Tuning a minibinder against an excisionase family protein

The target is an excisionase family DNA binding protein from Serinibacter salmoneus: MIMSAVPHETALLSEPPTPALPVLLTYTQVADYLGVHTRTVTRLVASGELTAVCLSGGTRRITESAVVEMLERAEVAR

We start from an 89-residue minibinder: GREEVEREYRRLSREFARARDEDVRDYMLPNLNIAYQMFLQGDRTVSAASVEEQEAEMREIWRDDPSEETARTLERYLGFARLVAAALQ

Backbone model:
Amino acid sequence: MIMSAVPHETALLSEPPTPALPVLLTYTQVADYLGVHTRTVTRLVASGELTAVCLSGGTRRITESAVVEMLERAEVAR
Amino acid sequence: GREEVEREYRRLSREFARARDEDVRDYMLPNLNIAYQMFLQGDRTVSAASVEEQEAEMREIWRDDPSEETARTLERYLGFARLVAAALQ
């Protein structure tokens, strides 16, 4: 169970509840979404700006929420 | 066995930590550390199949002209991951 999938929701909003299972993205999928090289994604994870999760077998994935959280921080810095 | 995994981990972690290519330090070294930690925990989800899945993903990430150092360390990481998978059988 992914209990941390909705830690940022502190009040009821008009949007629907977040699904119980997070959307997991590969490094390549995140790079495509952001319009950057995959190497940029590896650097974002290494710096801690983007949080990756480790799945069984040692495979790393990035949650959709981690991408959203990073983008929200970048918007504030505008 | 265990002694071989520990020897290889120490050798490769030193090599990866000294790498000039940041992709090695930013991606390969963390993967090496994770594989070793899973070995120490006896995590049998590390298997030949899981290593094949990792290989495919890593080759996709560096499909476009990796540095020589990154390409070399990718192969060495995969060799280590296979060693771990075998040791956990």

The site on the target includes Y27, T28, T38, R39, T42 and R43, all in helices, and a stretch of strand and loop from C54 to R61, where G57 and G58 lie near R60 and R61. The binder faces it mainly with helices 2 and 3. Every structure and outcome here is a model's prediction, and none comes from an experiment.

Each candidate is built from, and compared with, the parent sequence, meaning the best design so far. Substitutions are always in the binder, and target residues are identified as such.

We begin with L74I, and predicted affinity increases. Neither side chain at this helix 4 position keeps contact with the target. Elsewhere, I34 settles against target G58, while Q54 loses its hydrogen bond to target G57 and I61 leaves target Y27. These shifts do not clearly explain the gain. I74 is carried forward.

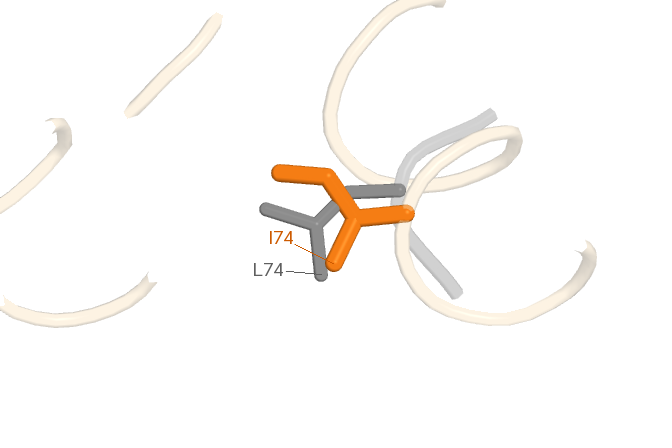
L74I, with no target residue near enough to draw; close-ups show the old side chain in gray, the new in orange and target residues in blue. In every panel, a dashed line is a polar contact in that particular model; the text counts only contacts that most of the models share.

With E57K+I61T, predicted affinity is far lower. In the parent's helix 3, E57 forms a salt bridge with target R61 and I61 rests on target T38. The candidate cannot be placed reliably on the target. A lysine facing an arginine plausibly turns attraction into repulsion, though the smaller, more polar threonine may contribute.

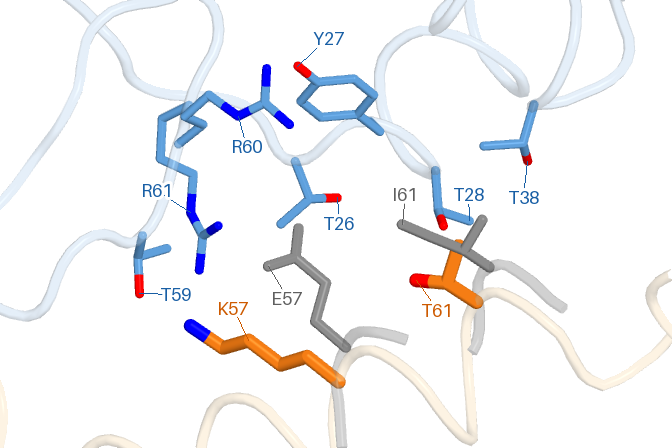
E57K+I61T laid onto the parent's pose, with target residues including T38 and R61.

Y27I+Q54N decreases predicted affinity sharply. The binder's Y27, in helix 2, lies against target Y27, T42 and R60 and has a backbone hydrogen bond with that arginine, whereas Q54 in helix 3 only grazes target G57 through T59. No dependable binding arrangement emerges for the candidate. Losing the broad aromatic ring seems the likelier cause, but the effects are not separated.

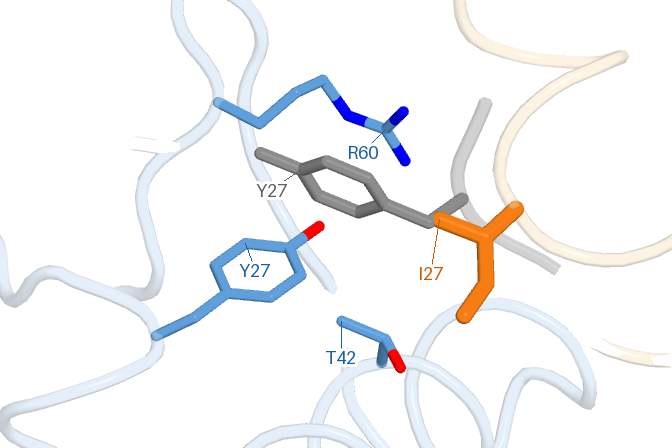
Y27I beside target Y27, T42 and R60.

Next comes M38L+E57D, and predicted affinity is higher. In helix 2, leucine retains methionine's contact with target G57 but not with target G58. The shorter acid at 57 preserves the salt bridge to target R61. Nearby, E53 gains packing and a hydrogen bond with target T59, and Q54 regains its bond to the backbone of target G57. Helix 3 may sit more snugly, though neither substitution can take sole credit. Both join the parent sequence.

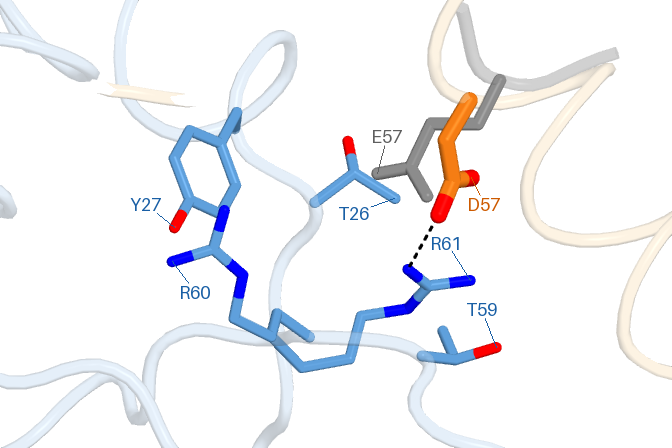
E57D with target T26, Y27, T59, R60 and R61.

For P30V, predicted affinity increases. Proline, in the middle of helix 2, hardly reaches target R60, while valine packs against it. Valine also restores the backbone NH that a helix uses for hydrogen bonding. Salt bridges appear between D23 and target R43 and between D65 and target R39, as contacts with target A46 and T42 fall away. Better packing and a more regular helix could both contribute. We keep V30.

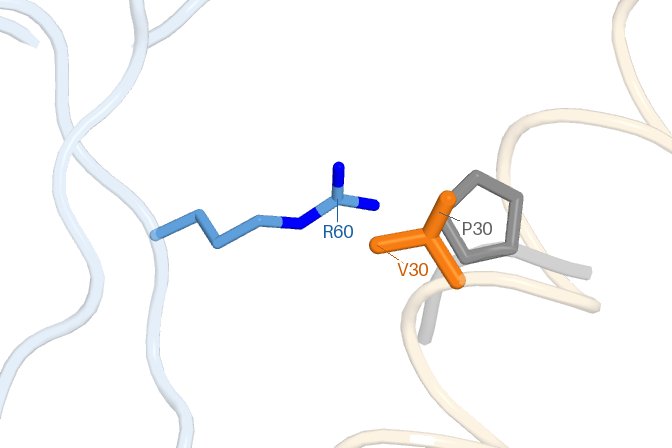
P30V next to target R60.

Predicted affinity is lower for N31D+R76L. In helix 2, N31 trades its hydrogen bond to target R60 for a salt bridge, which sounds attractive, but D21 loses its own bridge to target R39 and Q54 its bond to target G57. Position 76, in helix 4, has no lasting target contact either way. The new charge pair apparently fails to offset the other changes.

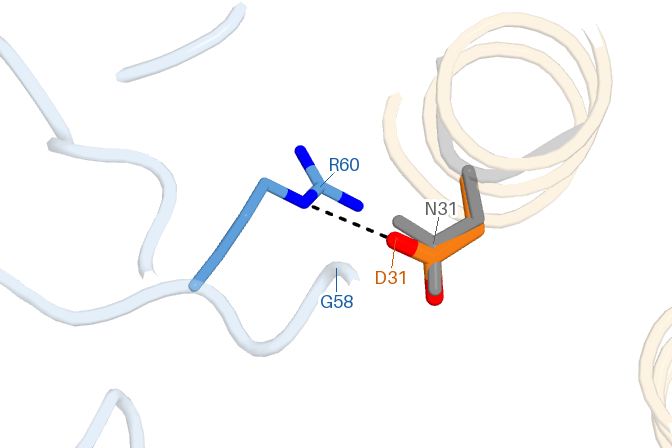
N31D with target G58 and R60.

D23E+E53D+D57W brings a large decrease in predicted affinity. All three parent residues engage target arginines: D23 pairs with target R39 and R43, and E53 and D57 with target R61. The candidate has no trustworthy placement to inspect. Putting bulky, uncharged tryptophan in place of an acid is the obvious suspect, although changing the reach of the other acids may also matter.

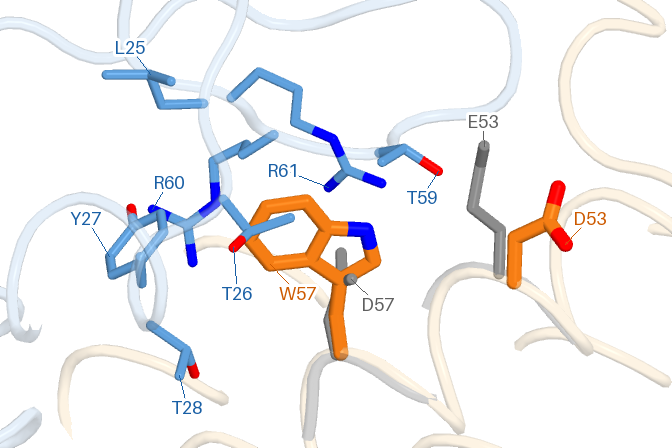
E53D+D57W laid onto the parent's pose, with target residues including T59, R60 and R61.

When we try N31D+E53S+W62E, predicted affinity is much lower. D31 again forms a salt bridge with target R60. In helix 3, however, serine only brushes target T59 and R61, which E53 holds by a hydrogen bond and a salt bridge, and E62 gives up tryptophan's packing on target R39 without pairing with it. These losses probably account for much of the drop.

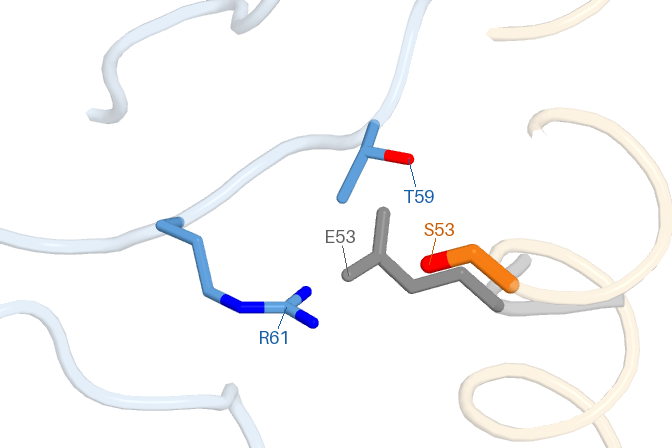
E53S facing target T59 and R61.

The candidate V30P+N31E+A56R has lower predicted affinity. Returning to proline removes the packing on target R60, and although E31 forms a salt bridge there, D21 and D23 lose theirs to target R39 and R43, respectively. Position 56 in helix 3 stays out of steady contact. The result agrees with the earlier preference for valine at 30, without isolating it.

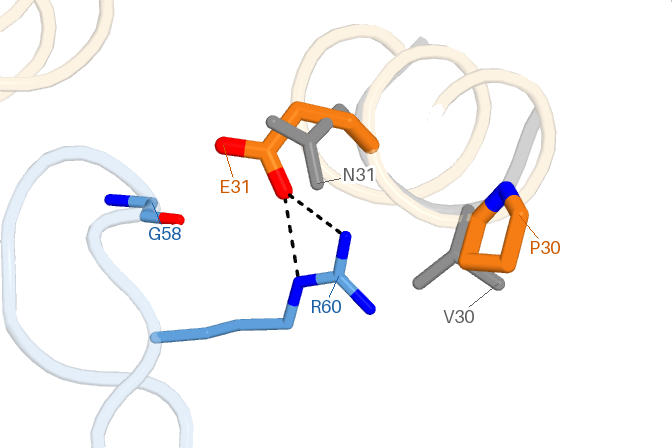
V30P+N31E with target G58 and R60.

With D57S alone, predicted affinity decreases steeply. Aspartate pairs with target R61 in the parent, and the serine candidate finds no convincing way to sit on the target. Serine is small and polar but carries no charge, so this is direct support for the inference that position 57 needs an acid.

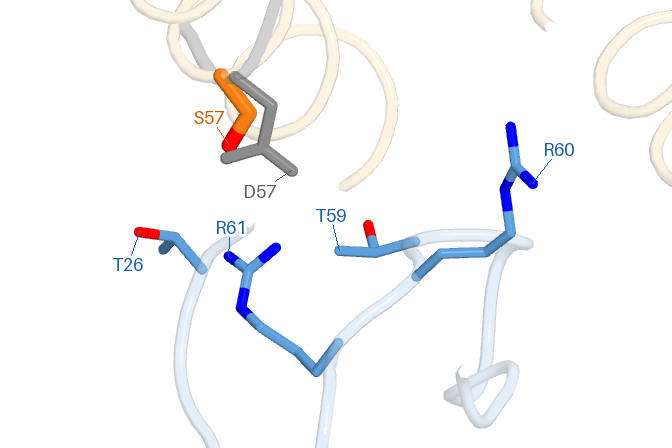
D57S laid onto the parent's pose, with target T26, T59, R60 and R61.

L38N lowers predicted affinity. Leucine lies against target G57, whereas asparagine makes only glancing contact with target G57 and G58. Glycine has no side chain and leaves its backbone open to close packing, which a nonpolar residue such as leucine or the original methionine seems better able to supply.

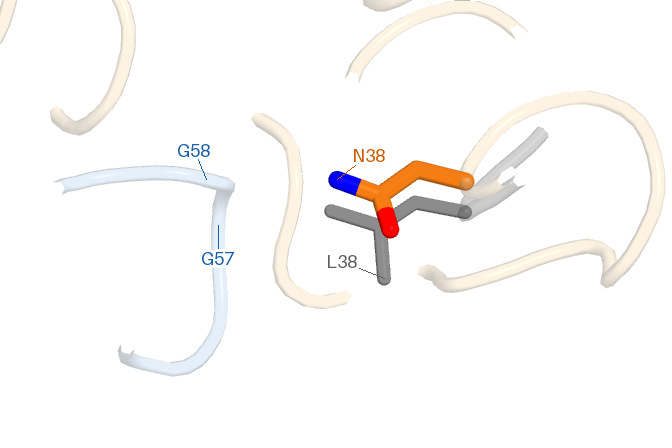
L38N beside target G57 and G58.

For Y27E+D57E, predicted affinity is lower. E27 touches target T42 and forms a salt bridge with target R60, but the ring's packing against target Y27 and R60 is gone. E57 still pairs with target R61, while L38 and V46 come away from target G57. Both the missing ring and the longer acid could loosen the fit.

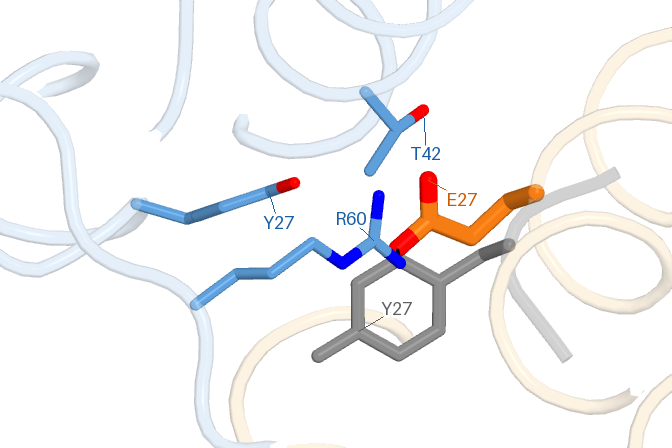
Y27E among target Y27, T42 and R60.

Now take D23E by itself: predicted affinity decreases. Glutamate at this helix 2 position maintains the salt bridges to target R39 and R43, but loses aspartate's packing against the latter. Since the charge is the same, side-chain length appears to matter here.

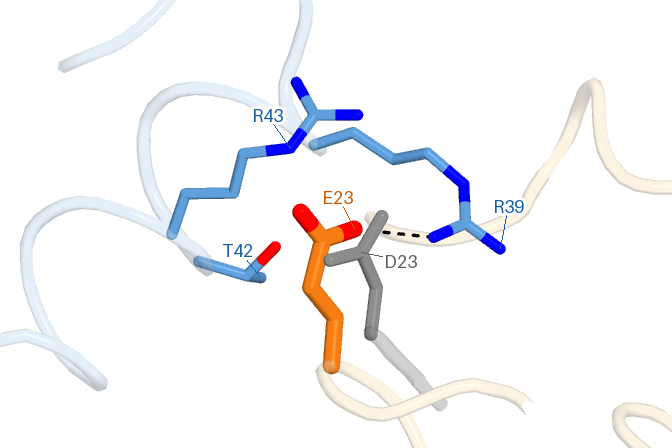
D23E with target R39, T42 and R43.

D21E+E60F+D65N gives lower predicted affinity. The loop residues D21 and D65 each form a salt bridge with target R39, and neither replacement stays in contact. Phenylalanine at 60 in helix 3, like glutamate before it, merely skims target T28 and T38. Weaker charge pairing around target R39 is a reasonable explanation, though contacts with target R43 and R60 also slip.

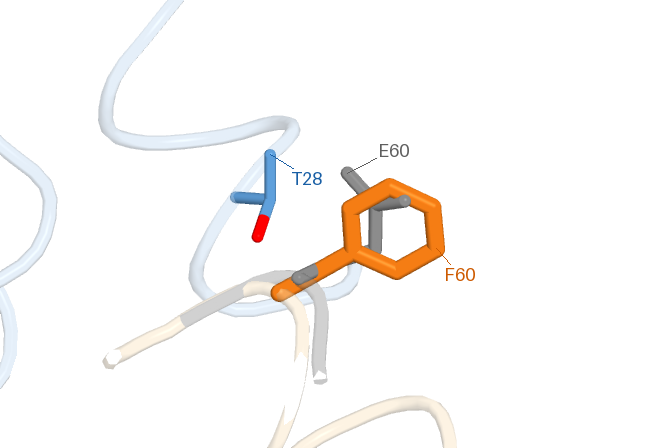
E60F near target T28.

Predicted affinity falls a long way with D21P+Q54S. Proline cannot continue the salt bridge to target R39, and serine loses glutamine's hydrogen bond to the backbone of target G57 and its packing on target T59. Polar contacts with target R43 and R60 disappear too. Disturbing both the helical and strand parts of the site may explain the size of the decrease.

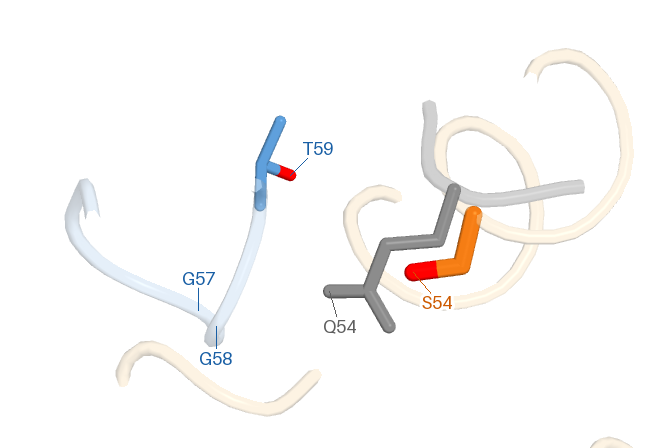
Q54S with target G57, G58 and T59.

D26G+S50T leaves predicted affinity about the same. D26 in helix 2 has only a marginal contact with target A46 to lose, and threonine at 50 in helix 3 rests on target G57 as serine does. Q54 adds a hydrogen bond to target T59 with no evident net benefit. The parent sequence stays as it is.

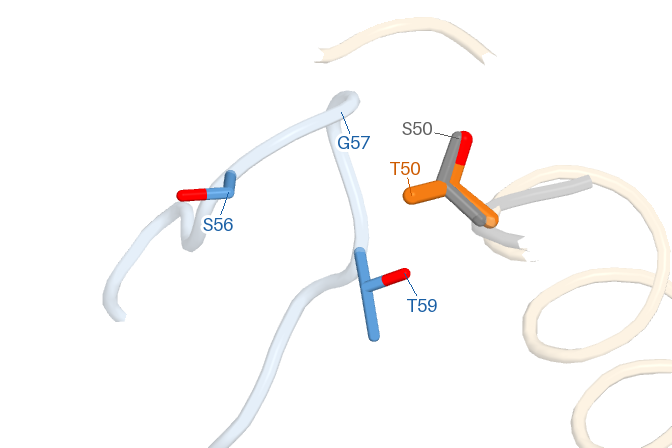
S50T beside target S56, G57 and T59.

After R63E, predicted affinity is essentially unchanged. This loop arginine scarcely meets target T28, and glutamate makes no persistent contact. Elsewhere, Y27 and N31 lose contacts with target R60 while others form at target T42, G57 and G58, so the shifts may balance. The substitution is not kept.

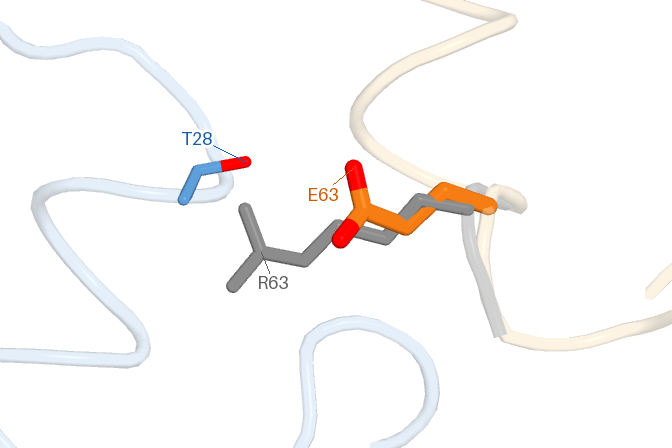
R63E near target T28.

With D23N+D57E+R63H, predicted affinity is far lower. Neutral N23 touches target R39 and hydrogen bonds to target T42, but cannot make aspartate's salt bridges. E57 holds on to target R61, and H63 has no regular partner. D64 picks up a bridge to target R39 as D21 loses one, and E53 loses its hydrogen bond to target T59. Removing the charge at 23 is a plausible cause, perhaps compounded by the longer acid at 57.

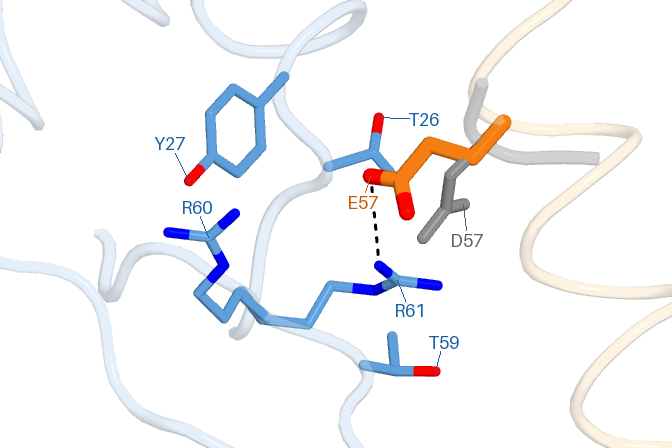
D57E with target T26, Y27, T59, R60 and R61.

S13R+M58I+W62F increases predicted affinity. Positions 13 in helix 1 and 58 in helix 3 have no stable target contact before or after, and phenylalanine at 62 lies against target R39 as tryptophan does. D23 gains packing on that arginine, while V46 and Q54 lose packing on target G57 and T59, respectively. The smaller ring may fit better, or the other substitutions may help the fold; the contacts do not settle it. All three are kept.

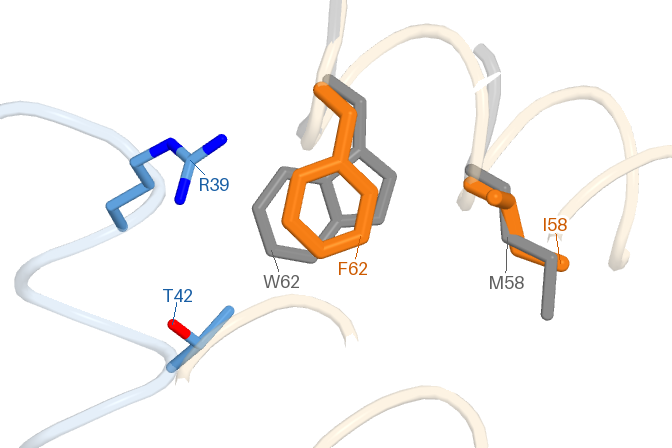
M58I+W62F with target R39 and T42.

That candidate is the best design overall. It carries S13R+P30V+M38L+E57D+M58I+W62F+L74I, and its predicted affinity is far higher than that of the starting design, with a confidently modelled interface.

Its sequence is: GREEVEREYRRLRREFARARDEDVRDYMLVNLNIAYQLFLQGDRTVSAASVEEQEADIREIFRDDPSEETARTIERYLGFARLVAAALQ

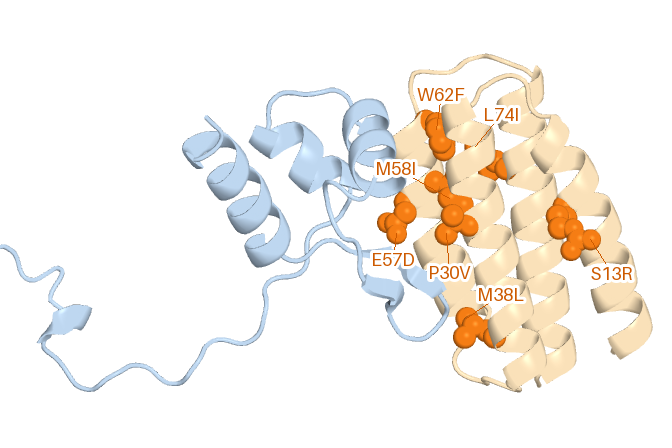
The whole final complex, with the target in pale blue, the binder in pale orange and side chains that differ from the start as orange spheres.

So what does this target want from a binder? The predictions favor well-placed acids facing its arginines: E53 and D57 at target R61, D23 at target R39 and R43, and D21 and D65 at target R39. Single substitutions support the charge at 57 and the shorter aspartate at 23. The case for the other acids, and for aspartate over glutamate at 57, rests on combined changes.

The predictions also favor nonpolar packing beside those charges. Valine at 30 against target R60 and leucine at 38 against target G57 have the most direct support. Aromatic rings appear to suit position 27, against target Y27 and R60, and position 62, against target R39. I34 and I61 add packing in the final model, while T45 and Q54 offer hydrogen bonds to the backbone of target G57.

What the predictions disfavor is removing the acid at 57, lengthening the one at 23, putting proline at 30 or placing asparagine at 38. Candidates that shorten 53 or 54 also fare poorly, though always alongside other substitutions. And an arginine does not automatically call for another acid: every candidate with an acid at 27 or 31 gains a salt bridge to target R60 and, with its accompanying changes, still has lower predicted affinity. Around that arginine, the favored arrangement is packing together with a neutral hydrogen bond from N31.